# Side-chain changes in a minibinder against amicyanin

Target, amicyanin from Azospirillaceae: MRSFIHAARVAAVLFCALAGQAQAETVEIRIDNFTFSPAEVRVAPGTTIVWINADDIPHAVAANDKSFRSKVLDTEEKYSRTVAGPGTIDYFCSLHPHMTGRIIVDGNGSGGAGGH

Starting binder: MYVYDKKNKKQYLYDKETGVFAVDPNTAEPLKQISEDEFLEYVEKNGNFKTFKTKEEALKFVELQ

Structure prediction before any mutation:
Amino acid sequence: MRSFIHAARVAAVLFCALAGQAQAETVEIRIDNFTFSPAEVRVAPGTTIVWINADDIPHAVAANDKSFRSKVLDTEEKYSRTVAGPGTIDYFCSLHPHMTGRIIVDGNGSGGAGGH
Amino acid sequence: MYVYDKKNKKQYLYDKETGVFAVDPNTAEPLKQISEDEFLEYVEKNGNFKTFKTKEEALKFVELQ
């Protein structure tokens, strides 16, 4: 009887993880060969974006509207940001301004936080 | 990483461990340490710079100017 309870608890945790959407989503953007990959991502509100510099030269991430800027990211360093509202975020590398990227935050998010 | 501003004849060195330095463009000798925020603000305002991975590449570029 105790073994069934433990097995049921493990299965319930797995189902809750899939159905509950309680975990924050994380999307990785790799910086390599002077490129953000993927260059464009579409995400839900509340998603955490993680940039990782996989290139052998320093890079940075800066919003076109100056709403955020990373520190210089040397090889293997990361910068993360949780995006909230609907809209488009255009960004670039401060050190290589022709390196550009875009985050599209969907307007039809779940609103699951209860908002009000 | 070395960053050269040809218009103003200024060069900078970024090093992860020691920070950012203004350096002599002809020798790459450190002249003054500056903050990373100051450096990033500078390069974001000035799109007329070139970056190099190595000291040798930077010094060679400056020499050929």

All structures and effects on binding described here are computed predictions, not measurements.

1. Tyr14Trp is predicted to destabilize the complex severely. Tyr14, on the binder's second strand, rests against target Pro58 and Val72, whereas the tryptophan variant has no reliable binding mode. The larger ring may be hard to accommodate in this sequence context, and the starting design remains the incumbent.

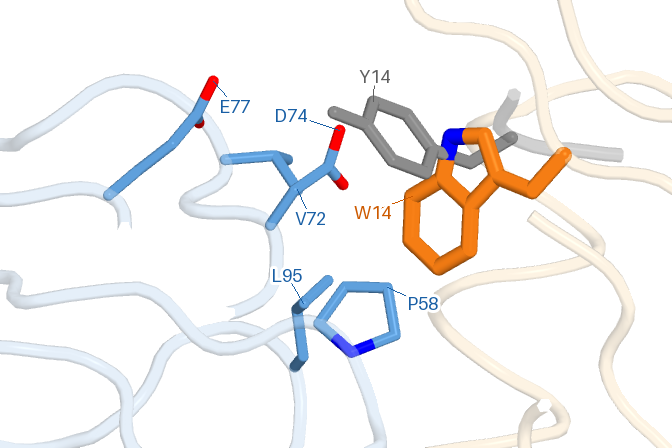
Tyr14Trp near target Pro58, Val72 and Asp74, with the old side chain gray, the new one orange and target residues blue. Each close-up shows one of several predicted models, with close polar atoms joined by dashes; some don't hold up in repeat predictions, and the text doesn't count them.

2. Phe49Tyr ranks far lower than the incumbent. In a binder loop, Phe49 lies against target Leu95 and Pro97; with tyrosine, the binder's placement becomes uncertain. The added hydroxyl plausibly suits this nonpolar patch poorly.

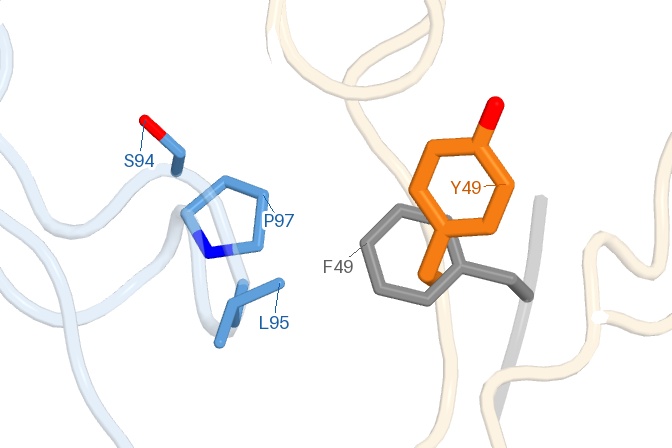
Phe49Tyr beside target Ser94, Leu95 and Pro97.

3. Phe49Ile is predicted to improve binding. Isoleucine keeps the contact with target Leu95 and gives up the one with Pro97, suggesting that a compact aliphatic group fits here better than a ring. This variant becomes the incumbent.

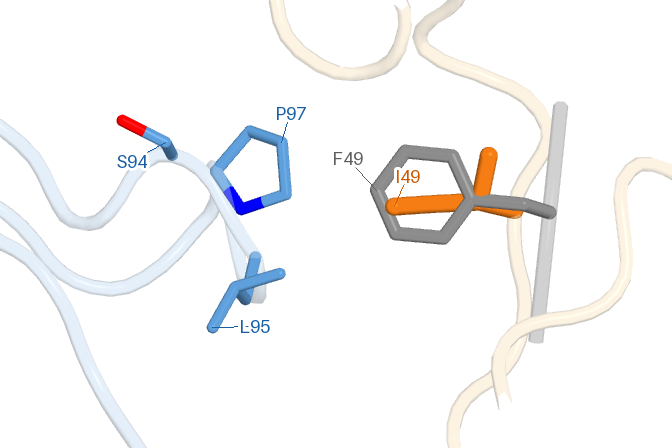
Phe49Ile beside target Ser94, Leu95 and Pro97.

4. Lys53Tyr is predicted to be strongly deleterious. This binder loop position trades a salt bridge with target Asp56 for packing against Ile57 and Pro58 and a hydrogen bond to His96. Binder Met1 also loses target Ile57, and binder Tyr14 loses target Pro58. The new contacts apparently do not repay these losses.

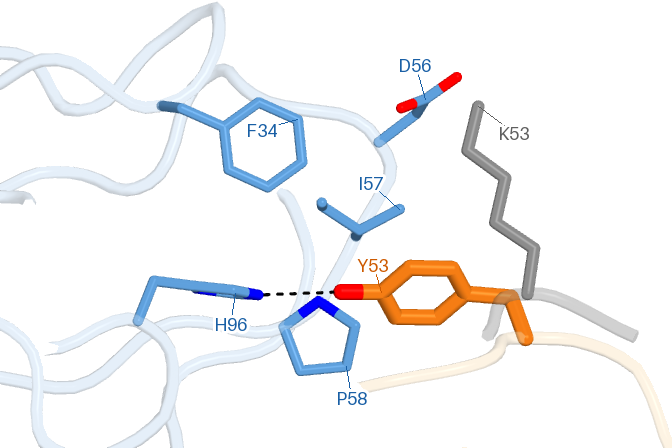
Lys53Tyr with target Asp56, Ile57, Pro58 and His96.

5. With Tyr14His, the design is predicted to bind much worse. No dependable arrangement of the complex emerges. The smaller, more polar imidazole may cover target Pro58 and Val72 less well than tyrosine does.

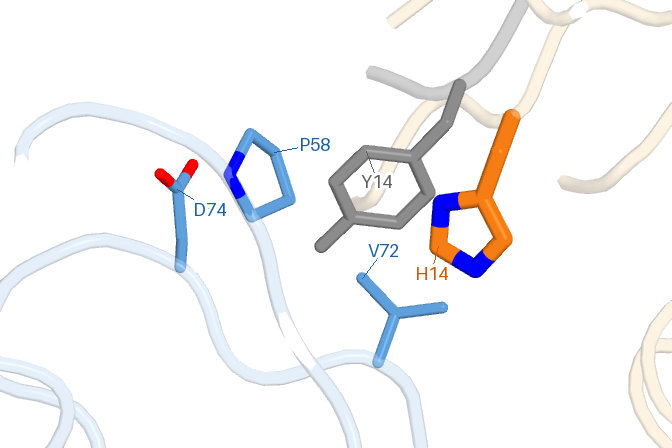
Tyr14His near target Pro58, Val72 and Asp74.

6. Lys16Glu is predicted to impair binding greatly. The lysine reaches from a binder loop to lie against target Asp74, so reversing its charge could bring like charges together. That remains an inference, since the variant cannot be placed with confidence.

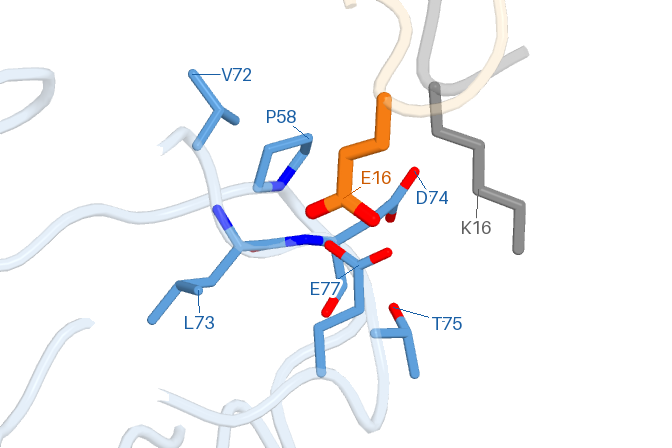
Lys16Glu, superimposed on the incumbent's pose, near target Asp74, Thr75 and Glu77.

7. Glu36Phe+Thr51His ranks far lower. Glu36, on the binder's first helix, contacts target Lys71 and Val72 and hydrogen-bonds to the Val72 backbone, while Thr51, on its fifth strand, hydrogen-bonds to target His96. Phenylalanine's side chain cannot make the backbone bond, but the variant's geometry is uncertain and neither change can be singled out.

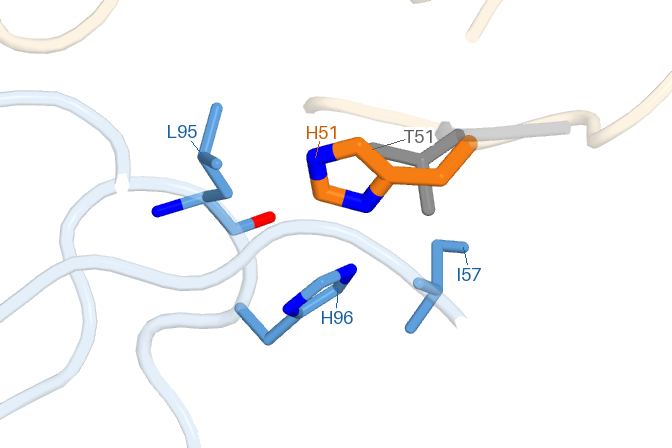
Thr51His, superimposed on the incumbent's pose, near target Ile57, Leu95 and His96.

8. Phe39Tyr+Leu40Asn is predicted to destabilize the complex greatly. On the binder's first helix, Phe39 meets target Leu95, and Leu40 lies against target Arg69, Lys71 and Val72. Both changes add polarity to a hydrophobic face, which may be why no well-defined complex results; their separate effects are unknown.

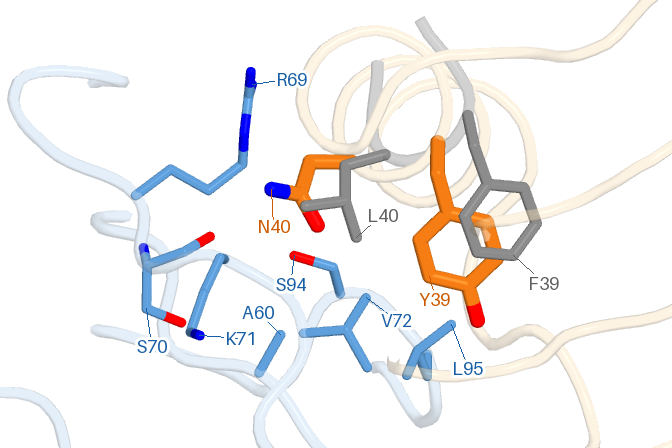
Phe39Tyr+Leu40Asn, overlaid on the incumbent's pose, with target Arg69, Lys71, Val72 and Leu95.

9. Tyr12Phe+Tyr14Trp is predicted to be beneficial. Binder Trp14 keeps target Pro58 and Val72 and extends to Asp74, although binder Glu36 loses target Lys71. Position 12, also on the binder's second strand, makes no consistent target contact before or after. The contrast with variant 1 suggests that the indole depends on its surroundings, but Phe12, Ile49 or both could be responsible. The pair of changes joins Ile49 in the incumbent.

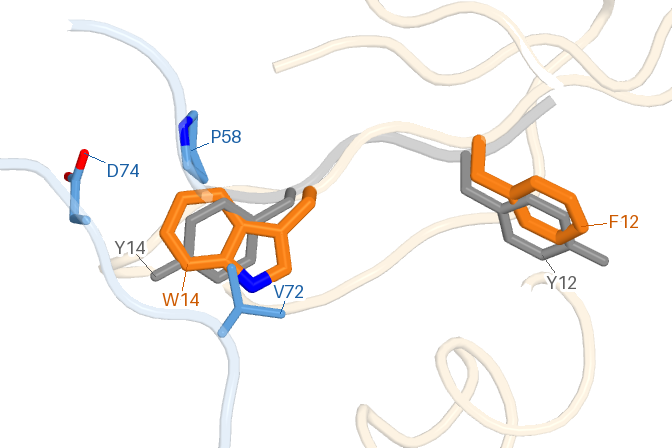
Tyr12Phe+Tyr14Trp with target Pro58, Val72 and Asp74.

10. For Glu36Asp+Glu44Gln, binding is predicted to be much worse. On the binder's first helix, the shorter Asp36 loses both packing and the backbone hydrogen bond at target Val72. Binder Gln44 still meets target Phe92 and Ser94, but loses the Ser94 hydrogen bond and exchanges the Arg69 salt bridge for a hydrogen bond. Either change could carry the penalty.

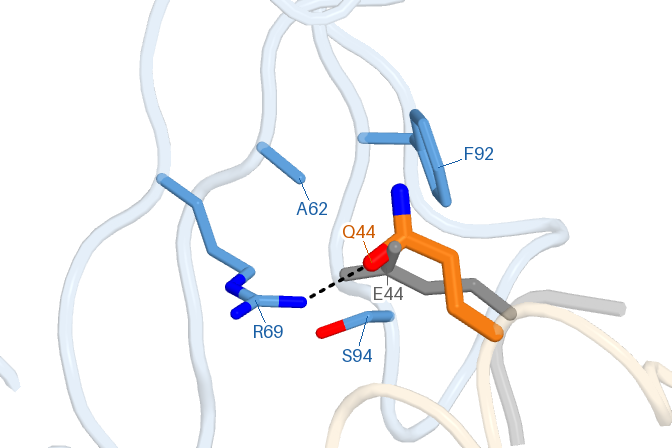
Glu44Gln among target Ala62, Arg69, Phe92 and Ser94.

11. Glu41Asp is predicted to stabilize the complex. The glutamate, on the binder's first helix, only grazes target Arg69, whereas aspartate forms a salt bridge with it. The shorter side chain seems to position the same charge more usefully, and the change is carried forward.

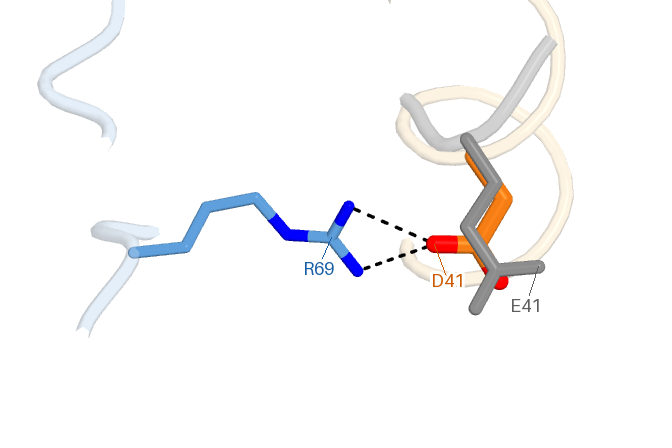
Glu41Asp beside target Arg69.

12. Trp14Val ranks far lower than the new incumbent. Where the binder's indole spans target Pro58, Val72 and Asp74, valine hardly reaches Val72. The likely cost is the surface left uncovered.

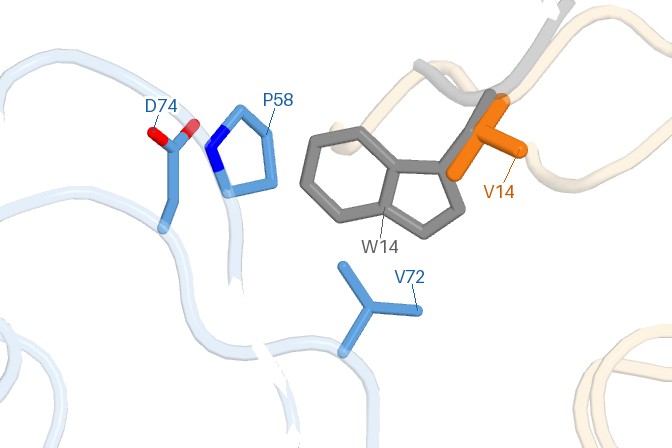
Trp14Val near target Pro58, Val72 and Asp74.

13. Lys16Gly+Glu44Asp is predicted to impair binding severely. Glycine removes the binder side chain that touches target Asp74 and, in this incumbent, pairs with Glu77. Aspartate shortens the binder's reach toward target Arg69, Phe92 and Ser94. With no trustworthy structure for the variant, the loss cannot be traced to a particular contact.

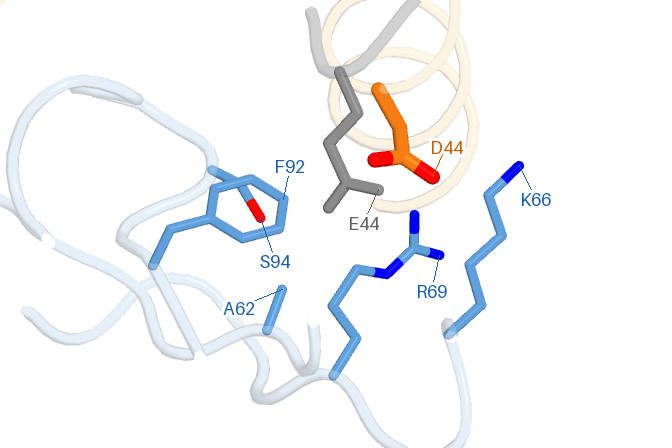
Glu44Asp with target Arg69, Phe92 and Ser94.

14. Leu40Tyr is predicted to be highly deleterious. The binder's leucine fits against target Arg69 and Val72, and replacing it leaves the binding mode unresolved. A long, rigid phenol may be too bulky or too polar for this site.

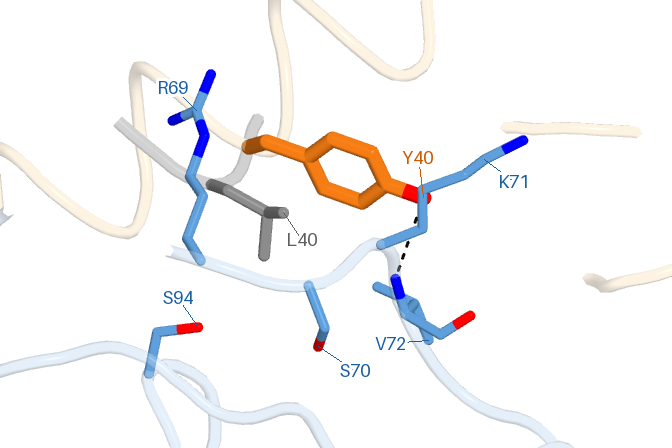
Leu40Tyr near target Arg69, Ser70, Lys71 and Val72.

15. Trp14Leu+Gly47Ser ranks much lower. Binder Leu14 retains target Val72 but loses Pro58 and Asp74, and the binder loop at position 47 loses its marginal contact with target Pro97. Binder Phe39 gains target Val72. Reduced coverage at position 14 would agree with the valine result, though the serine may contribute.

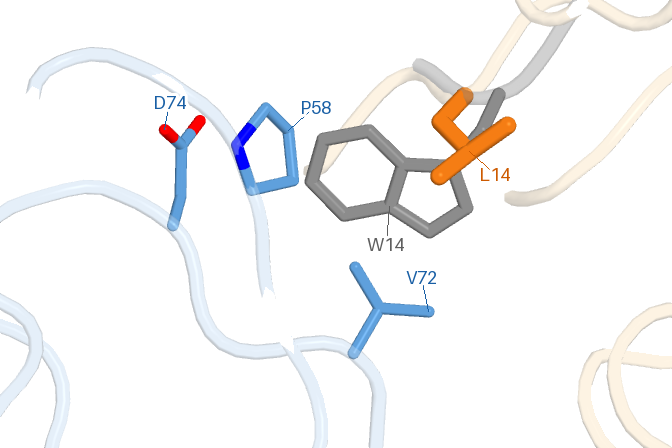
Trp14Leu near target Pro58, Val72 and Asp74.

16. Lys53His is predicted to be roughly neutral. Histidine replaces the salt bridge to target Asp56 with a hydrogen bond and rests against Asp56 and Ile57, while binder Met1 also gains Ile57. Unlike tyrosine, it preserves a polar link to the aspartate, which may explain the tolerance. The incumbent keeps Lys53.

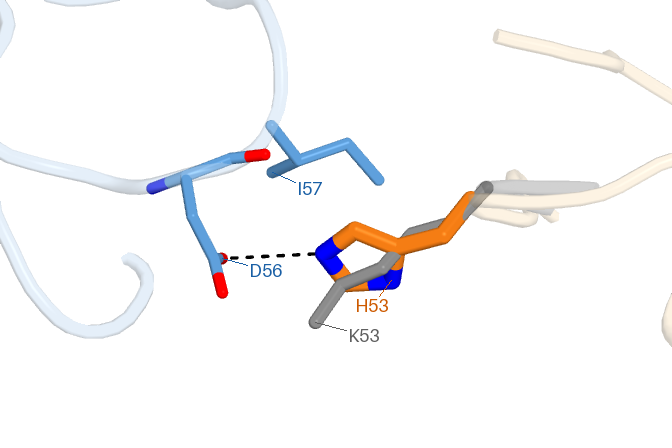
Lys53His beside target Asp56 and Ile57.

17. Glu44Phe leaves predicted binding about unchanged. The ring gives up the polar bonds to target Arg69 and Ser94 and lies against Ala62, Asn64, Lys66 and Phe92. Binder Phe39, Leu40 and Ile49 gain target Val72, Lys71 and Pro97, respectively. Broader packing appears to offset the lost bonds, and Glu44 is retained.

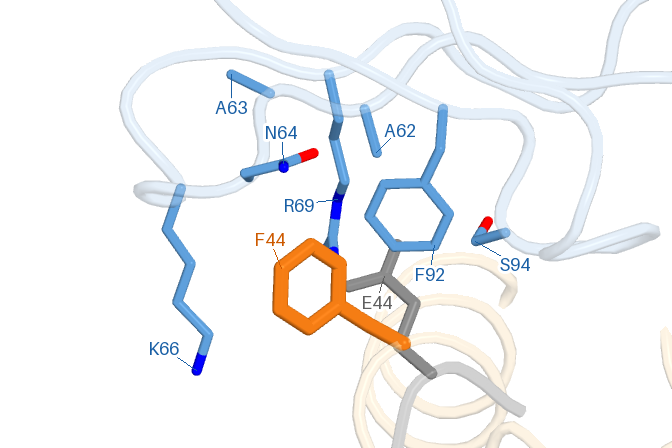
Glu44Phe among target Ala62, Asn64, Lys66, Arg69 and Phe92.

18. Trp14Tyr+Ile49Trp is predicted to bind far worse. Binder Tyr14 touches the same target residues as tryptophan, Trp49 adds target Ser94 and Pro97 to Leu95, and binder Phe39 gains target Val72. The salt bridge from binder Lys16 to target Glu77 disappears, but the contacts otherwise do little to explain so large a drop.

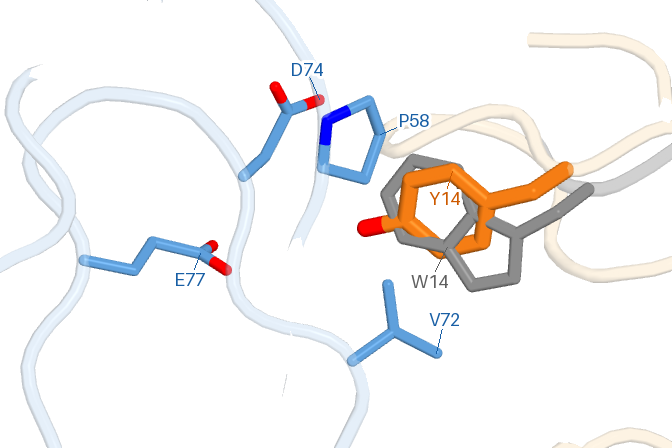
Trp14Tyr with target Pro58, Val72, Asp74 and Glu77.

19. Glu36Arg is predicted to destabilize the complex strongly. Arginine leaves target Lys71 and Val72, including the backbone hydrogen bond, and pairs with target Glu77 in place of binder Lys16. Binder Asp37 loses its salt bridge to target Arg69, and binder Glu44 loses target Phe92. A new hydrogen bond from binder Trp14 to target Asp74 and extra packing by binder Leu40 and Val43 apparently cannot compensate.

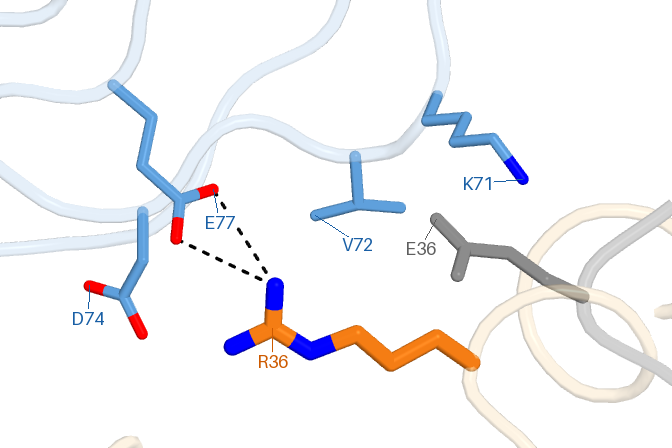
Glu36Arg near target Lys71, Val72, Asp74 and Glu77.

The best design is variant 11, which carries Tyr12Phe+Tyr14Trp+Glu41Asp+Phe49Ile, ranks far higher than the start and has a confidently predicted interface.

Final binder: MYVYDKKNKKQFLWDKETGVFAVDPNTAEPLKQISEDEFLDYVEKNGNIKTFKTKEEALKFVELQ

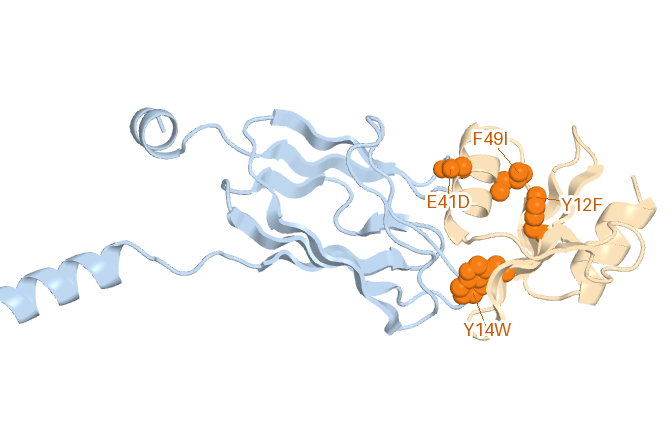
The whole final complex, with the target pale blue, the binder pale orange and the side chains that differ from the start as orange spheres.

Against this target, the predictions favor closely fitted hydrophobic side chains bordered by polar ones. Binder position 14 is best served by a large aromatic over target Pro58 and Val72, with tryptophan favored in the company of Phe12 and Ile49. Binder Met1, Phe39 and Ile49 gather at target Leu95, and isoleucine is preferred to a ring at position 49. Binder Leu40 supplies an aliphatic fit against target Arg69 and Val72.

Among the polar contacts, the predictions favor binder Glu36 reaching the target's Val72 backbone, and an acidic group of Asp37, Asp41 and Glu44 around target Arg69, although position 44 also accepts phenylalanine. They favor binder Lys16 beside target Asp74 and Glu77, and lysine or histidine at position 53 to engage target Asp56. Binder Thr51 hydrogen-bonds to target His96, but its contribution is not isolated.

The changes to avoid in the binder, by the same predictions, are charge reversal at 16 or 36, smaller side chains at 14, and tyrosine at 40, 49 or 53. Added contacts alone are a poor guide to predicted binding, particularly when they displace an existing salt bridge or backbone hydrogen bond.